Designing a minibinder against a Marinimicrobia dihydroneopterin aldolase/epimerase domain

The target is a dihydroneopterin aldolase/epimerase domain-containing protein from a Marinimicrobia bacterium.

Target sequence: MIKINLKDIKAFGYHGVYEKERKFGQNFFIDLSYTCKKNKFIEPSSDSINYVLDYMDVIKIIRKFIEAKDSGFKKYFLLEKLVEDLHSYLILEFKDYDFKCRLLSITKIVNVDGRKQKINVEKIF

Starting binder sequence: GRVKELEDKLRKLIREYSALNDSYVPDPDKGDAGIKEAEASIDPDKSPETKARIRELEKEIAEVGRELKAAEKEAAAQ

Backbone model:
């Protein structure tokens, strides 16, 4: 079983408890560790393109959810809820691949009293 | 109205800044203090051209932030 790690996925979103966060937005950084069926990196001897989950598609779906450009996506107050709902969304979107998260985390970088602070919320599986 | 125009302008500036810099967004309410804090967070490995654009955006964010705060105060007084 091969585990795929996607690190520091950057997405610009409008989430947070403070109104200025929801109005003006900020960067979010997502780490994801997952396993799935039919990963093209598991079949190096195959000369044909098998039906496999492309990690670029995973990145695109994460960004789609976080950036919330479509009317069907919501803005979140809490990072904890954002992480929970992103997990649910990934499971649904990639159900045909037996997609399983091993770790999902979202980080935002804020200024606290003039100092840079990372706030990270991580879901452990 | 004027508040909405400034909010839209600020939103665009912050989006461009965030594309170029991975650190926190300058607080538009802090003016020059917000710029000073943001400058300390610029990745030293970025090209001189990118750093210059980031610094230009910091100044624009502070300026538009001051204009927005003034416009909000004026609107609230009516």
């Amino acid at each position: 079983m091969i585990k795929i790690n996607l690190k520091d996925i950057k997405a610009f979103g409008y989430h947070g408890v403070y109104e200025k966060e929801r109005k003006f937005g900020q960067n979010f950084f997502i780490d994801l560790s997952y396993t799935c069926k039919k990963n093209k990196f598991i079949e190096p001897s195959s000369d044909s393109i098998n039906y496999v989950l492309d990690y670029m598609d995973v990145i695109k779906i994460i960004r789609k959810f976080i950036e919330a450009k479509d009317s069907g996506f919501k803005k979140y107050f809490l990072l904890e809820k954002l992480v929970e709902d992103l997990h649910s969304y990934l499971i649904l979107e990639f159900k045909d691949y037996d997609f399983k998260c091993r770790l999902l985390s979202i980080t935002k970088i804020v200024n606290v009293d003039g100092r840079k602070q990372k706030i990270n919320v991580e879901k452990i599986f | 109205g004027r508040v909405k125009e400034l909010e839209d302008k600020l939103r665009k500036l912050i989006r461009e800044y965030s594309a170029l810099n991975d650190s926190y967004v300058p607080d538009p309410d802090k003016g020059d203090a917000g710029i000073k804090e943001a400058e300390a967070s610029i990745d030293p490995d970025k090209s001189p051209e990118t750093k210059a654009r980031i610094r230009e955006l910091e100044k624009e964010i502070a300026e538009v932030g001051r204009e927005l705060k003034a416009a909000e105060k004026e609107a609230a007084a009516q």

None of these binders has been made or assayed, and every structure and effect on binding is a prediction.

Trial 1. The binder substitutions D22A, in the loop after helix 1, and E37D, in helix 2, are predicted to be damaging. D22 forms a salt bridge with target K10 and lies against F29, whereas alanine has no charge and only grazes N27. The shorter aspartate at 37 loses the hydrogen bond to target N111 and the contact with G114. The binder shifts, and the contacts it gains apparently do not compensate. The starting design remains the current lead.

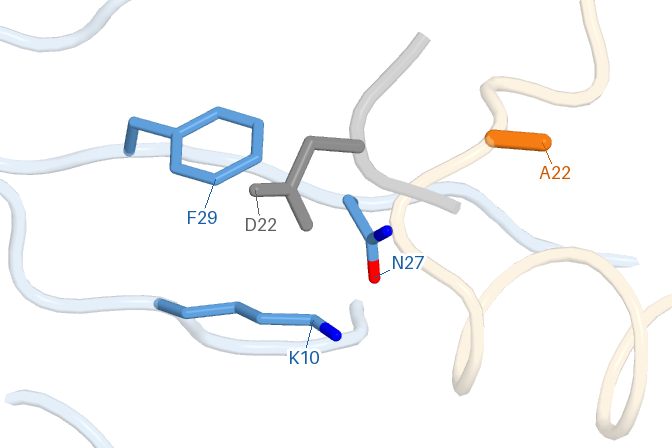
D22A beside target K10, N27 and F29, with the old side chain in gray, the new in orange and target residues in blue. Here and below, any dashes link polar atoms that lie close in one sampled model; only those that persist from model to model count as bonds in the text.

Trial 2. For I14L with A19V, both in helix 1, the predicted effect is strongly negative. In the current lead, I14 touches the target rings F12 and F24, and the backbone of A19 hydrogen-bonds to K10. The variant has no reliable binding mode. Both substitutions preserve hydrophobic character, so shape may be the difficulty, but neither can be singled out.

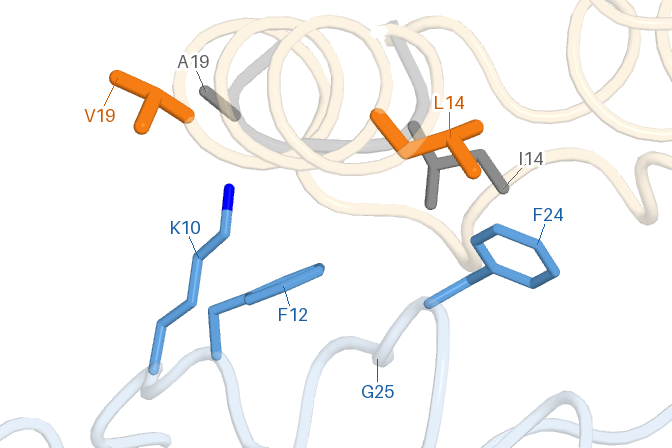
I14L and A19V with target K10, F12, F24 and G25.

Trial 3. Combining R15V in helix 1 with D22Y in the loop is computed to be highly unfavorable. No dependable placement on the target emerges. Valine may be too short to meet target F12 as arginine does, and tyrosine cannot supply the charge that pairs D22 with target K10.

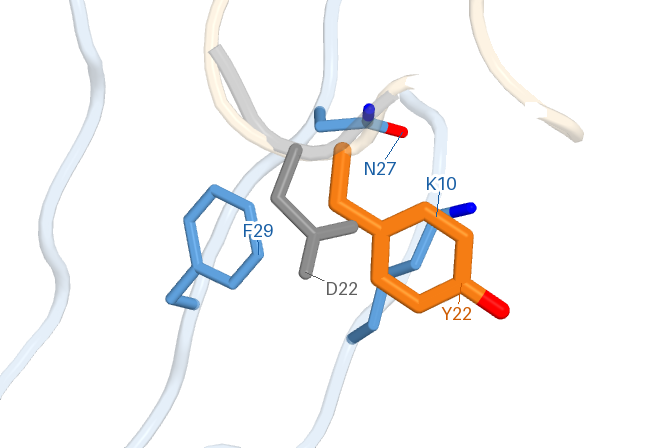
D22Y with target K10, N27 and F29.

Trial 4. Predicted affinity is much lower with the loop substitutions N21S and V25G. The current lead uses the backbone of N21 to hydrogen-bond to target N27, and V25 to touch Q26. The variant's position is uncertain. Glycine removes a side chain and adds flexibility, so a loosened loop is one possible cause.

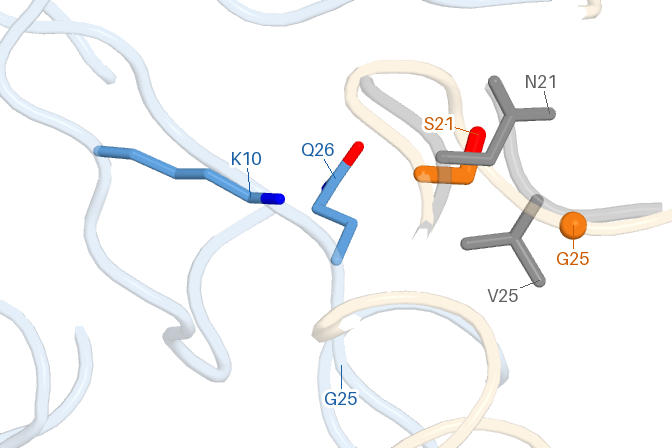
N21S and V25G with target K10, G25 and Q26.

Trial 5. Together, D22Q and E37Q are predicted to be severely damaging, and the complex cannot be modelled with confidence. Each exchanges an acid for a neutral amide. Glutamine can still make hydrogen bonds, as E37 does with target N111, but it cannot reproduce the salt bridge from D22 to target K10.

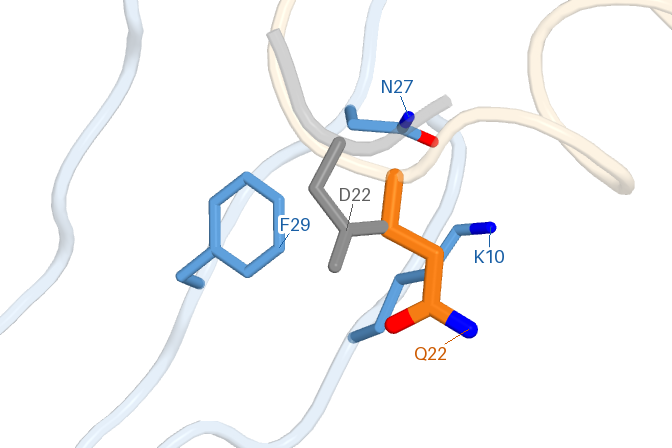
D22Q with target K10, N27 and F29.

Trial 6. The predicted effect of R15H with E37P is negative. Histidine keeps the contact with target F12, but proline gives up N111 and G114 and, lacking a backbone NH, may distort helix 2. As the binder moves, its Y24 leaves target I109 and V110, and its A19 loses the bond to K10.

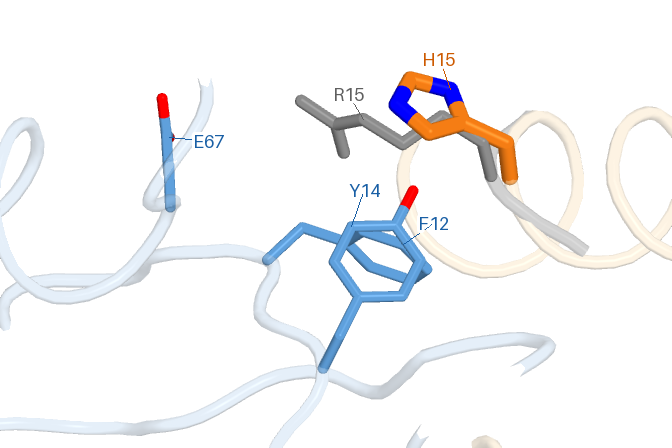
R15H with target F12, Y14 and E67.

Trial 7. R15E paired with E37Q is computed to be unfavorable. E15 still rests on target F12, and Q37 retains both the N111 hydrogen bond and the G114 contact, so the contacts do not explain the result. Altered electrostatics could contribute, since one charge is reversed and another removed.

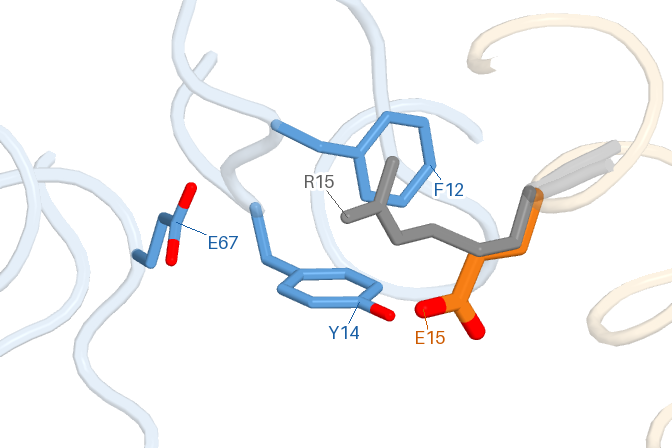
R15E with target F12, Y14 and E67.

Trial 8. With A19W in helix 1 and Y24I in the loop, predicted affinity is lower. Tryptophan preserves the backbone bond to target K10 but adds no contact. The ring of Y24 spreads across target I109, V110, N111 and K116, while isoleucine reaches only K116. Binder V25 also parts from target Q26, and E37 from G114. A compact, branched side chain seems a poor cover for this stretch of strand.

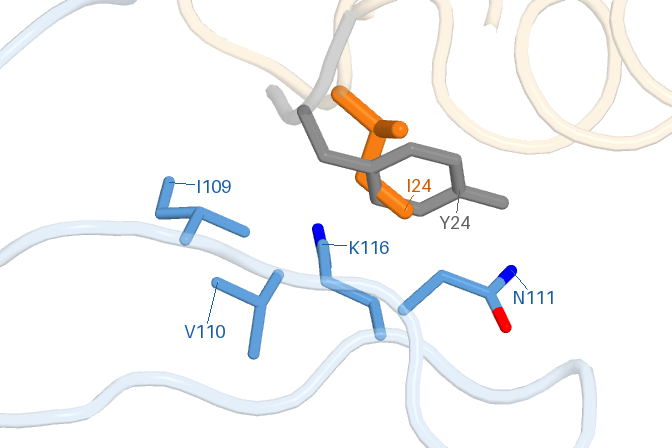
Y24I with target I109, V110, N111 and K116.

Trial 9. R15Y, together with D27N in the loop, is predicted to be tolerated, with no clear gain or loss. Tyrosine takes over the contact with target F12. Asparagine surrenders the salt bridge to target K20, and the bond from binder A19 to K10 also disappears. These links may be dispensable, or the new ring may offset their loss. The current lead is unchanged.

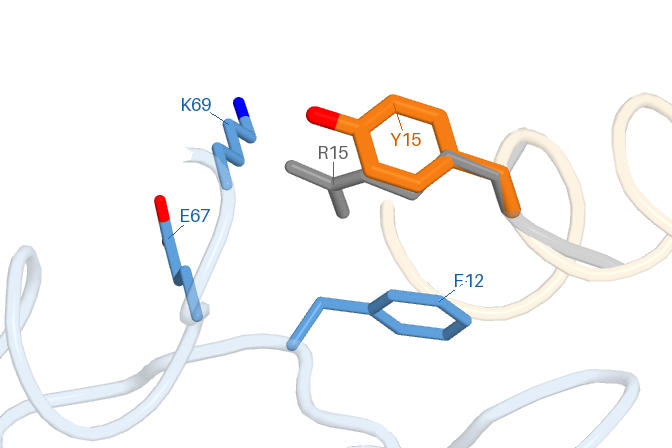
R15Y with target F12, E67 and K69.

Trial 10. The loop pair N21L and K30M has a strongly negative predicted effect. L21 loses the backbone bond to target N27, and M30 drops a marginal contact with N111. In the shifted complex, binder D22 is separated from target K10 and F29, and A19 from K10. Since K30 contributes little directly, N21 may be helping to shape this polar junction, although the pair cannot prove it.

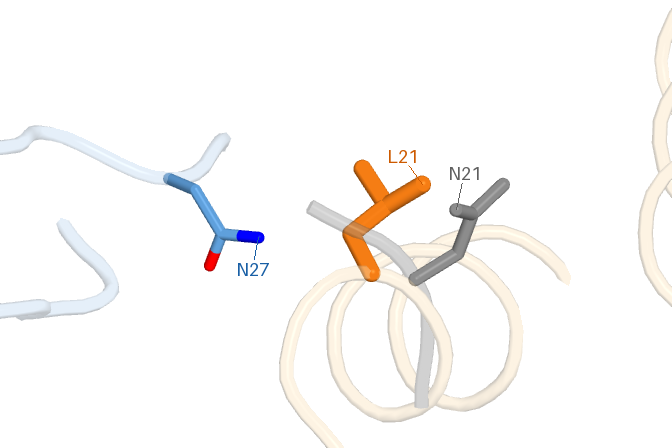
N21L with target N27.

Trial 11. L10Q in helix 1 and D22E in the loop are computed to be very unfavorable, leaving no credible bound arrangement. Glutamine puts a polar group where leucine meets the ring of target F24. Glutamate retains the charge that pairs with target K10 but carries it on a longer arm. Either mismatch could be responsible.

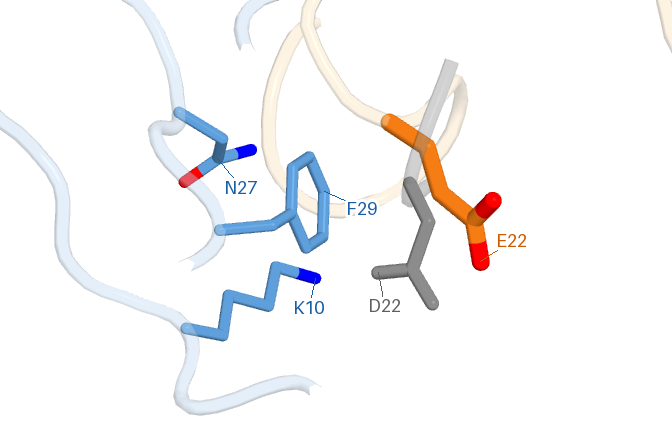
D22E with target K10, N27 and F29.

Trial 12. Predicted affinity is lower for R15Q with Y24I. Q15 stays against target F12 and adds a hydrogen bond to Y14. This time I24 reaches target V110, N111 and K116, but it again misses I109, and binder E37 again leaves G114. The recurrence suggests that isoleucine is an incomplete substitute for the ring.

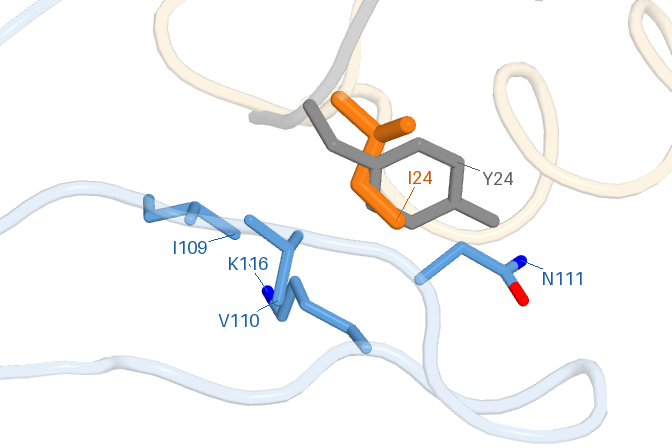
Y24I with target I109, V110, N111 and K116.

Trial 13. Introducing N21Y and Y24H into the loop is predicted to be highly damaging. The variant finds no well-defined position on the target. Tyrosine adds bulk where N21 bonds to target N27, and histidine offers a smaller, more polar ring to the surface around I109 and V110. Either could unsettle the loop.

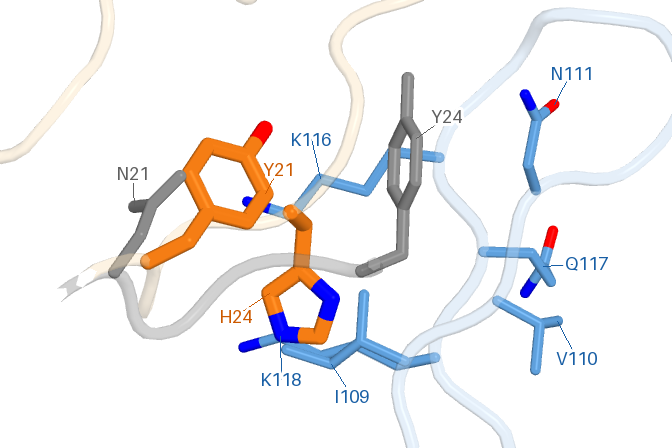
Y24H and N21Y, laid onto the earlier design's pose, with target I109, V110, N111, K116, Q117 and K118.

Trial 14. For the helix 1 substitutions E7K and R15M, the predicted effect is negative. E7 forms a salt bridge with target K23 and touches F24, whereas K7 brings a positive charge close to that same lysine. M15 maintains the contact with target F12, though binder A19 loses its bond to K10. Repulsion at position 7 is the likeliest explanation.

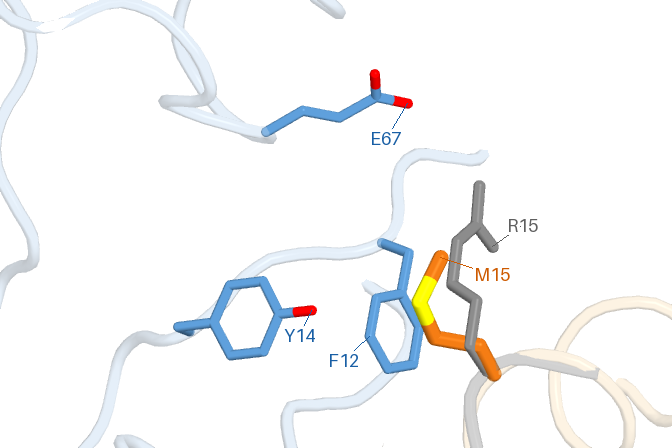
R15M with target F12, Y14 and E67.

Trial 15. S18G in helix 1, combined with Y24F in the loop, is predicted to be advantageous. Glycine gives up the contact with target F12 but keeps the backbone bonds to K10 and N27. Phenylalanine covers target I109, V110, N111 and K116 as tyrosine did, suggesting that the hydroxyl is unnecessary. Binder S23 gains a backbone bond to target N27, D27 settles against K20, and P28 meets target F24. Meanwhile binder I14, D22 and V25 leave F12, F29 and Q26, respectively. The benefit may lie in this reseating and cannot be assigned to either substitution alone. Both are carried forward in what is now the current lead.

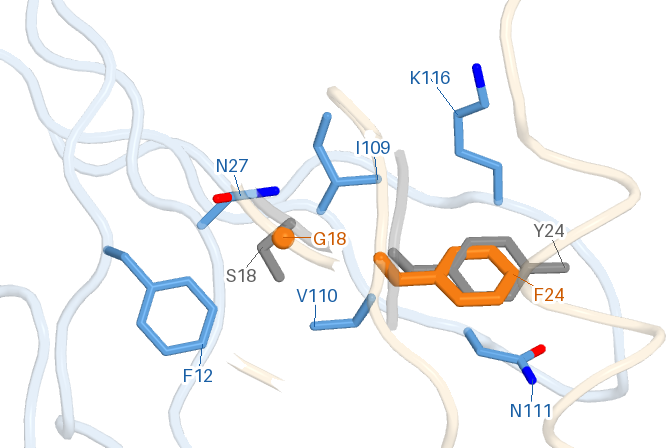
Y24F and S18G with target F12, N27, I109, V110, N111 and K116.

Trial 16. Against the current lead, the loop substitutions N21D and S23D are computed to be strongly unfavorable. Position 21 keeps its backbone bond to target N27 but loses one to K10, and position 23 switches from N27 to K116. Binder D22 gains contact with K10 and F29, but binder F24 comes away from I109, V110 and N111. Three consecutive aspartates may reshape the loop at the ring's expense.

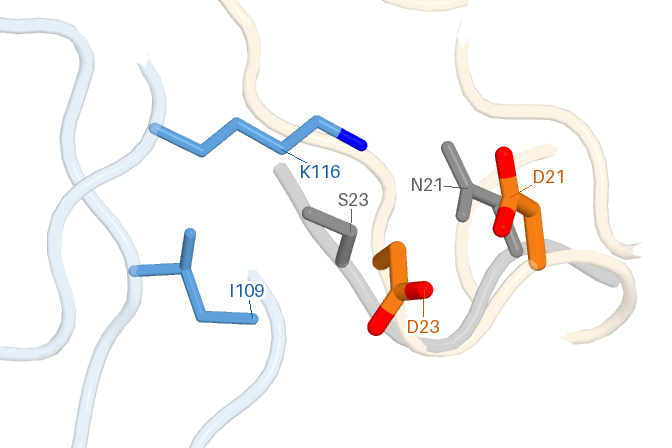
S23D and N21D with target I109 and K116.

Trial 17. R15K with D27Q gives a lower predicted affinity. Like arginine, lysine rests on target F12 with its charge near K69. Q27 replaces the salt bridge to target K20 with a hydrogen bond. Binder E7 gains contact with target F24, while S23 loses its bond to N27. Because the K20 bridge was lost without evident cost in trial 9, the cause is unclear.

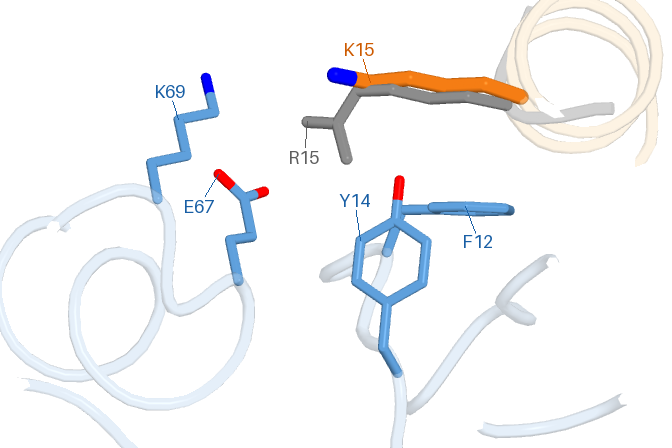
R15K with target F12, Y14, E67 and K69.

Trial 18. The predicted effect of P28L in the loop and E58Q in helix 3 is positive. Neither new side chain makes a lasting contact with the target, and the proline's contact with target F24 is lost. Elsewhere, binder E7 meets target F24, I14 returns to F12, and D22 returns to F29, while R11 leaves target F24 and the backbone bonds of A19 and S23 lapse. The gain appears indirect, perhaps through a freer loop or a change in net charge. Both substitutions join the current lead.

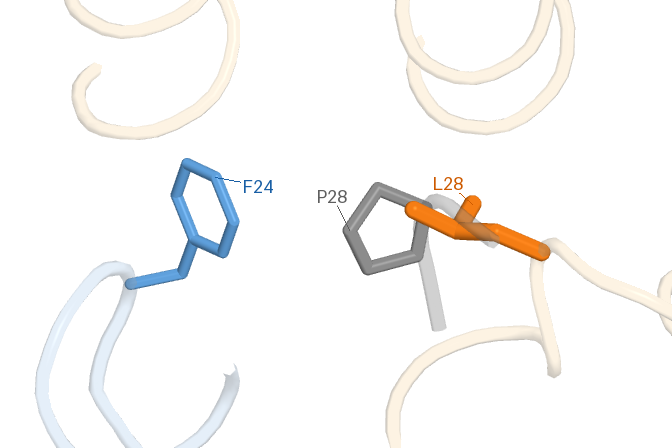
P28L with target F24.

Trial 19. A40K in helix 2 and E60Q in helix 3 are predicted to be tolerated, leaving binding about the same. Neither position engages the target steadily before or after, which probably explains the indifference to their charge. They are not carried forward.

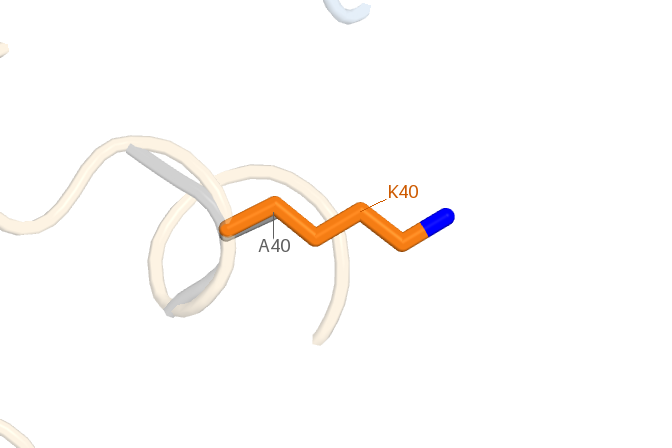
A40K, with no target residue close enough to be drawn.

The best design overall is that of trial 18, carrying S18G, Y24F, P28L and E58Q. Its interface is modelled with confidence, and its predicted binding is far better than that of the starting design.

Final binder sequence: GRVKELEDKLRKLIREYGALNDSFVPDLDKGDAGIKEAEASIDPDKSPETKARIRELQKEIAEVGRELKAAEKEAAAQ

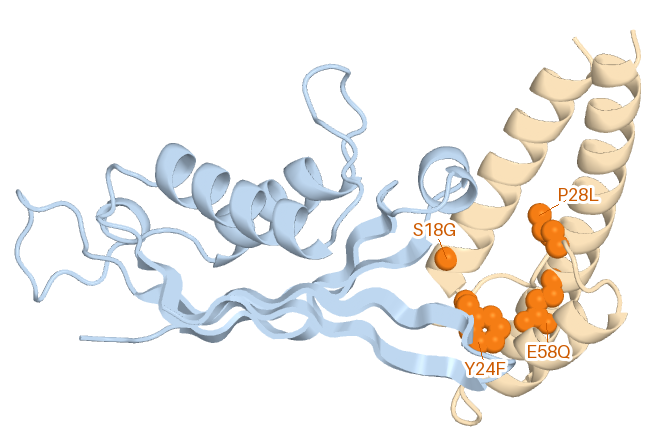
The whole final complex, with the target in pale blue, the binder in pale orange and side chains that differ from the start as orange spheres.

Because every trial changes two residues, preferences at single positions remain inferences. Along helix 1, the predictions favor hydrophobic L10 and I14 against target F24, with I14 also meeting F12, and an acid at 7 opposite target K23. Binder R11 lies against target Y14 and bonds to the backbone of K23. Position 15 can touch target F12 with many side chains, although only tyrosine replaces arginine in a variant with no predicted loss.

At the end of that helix and in the loop, the predictions favor glycine at 18 and asparagine at 21, whose backbones bond to target N27, with G18 also bonding to K10. They favor aspartate at 22, paired with target K10 beside F29, and phenylalanine at 24 across V110, N111 and K116. The loop does well with leucine at 28, introduced alongside glutamine at 58, although neither holds the target directly. In helix 2, glutamate at 37 reaches target N111 and G114, and the backbone of S41 bonds to K116.

The predictions argue against a positive charge at binder position 7, isoleucine or histidine at 24, a shortened side chain or proline at 37, and a run of acids from 21 to 23. N21 and D22 are best left in place, since every variant that alters either is predicted to bind less well.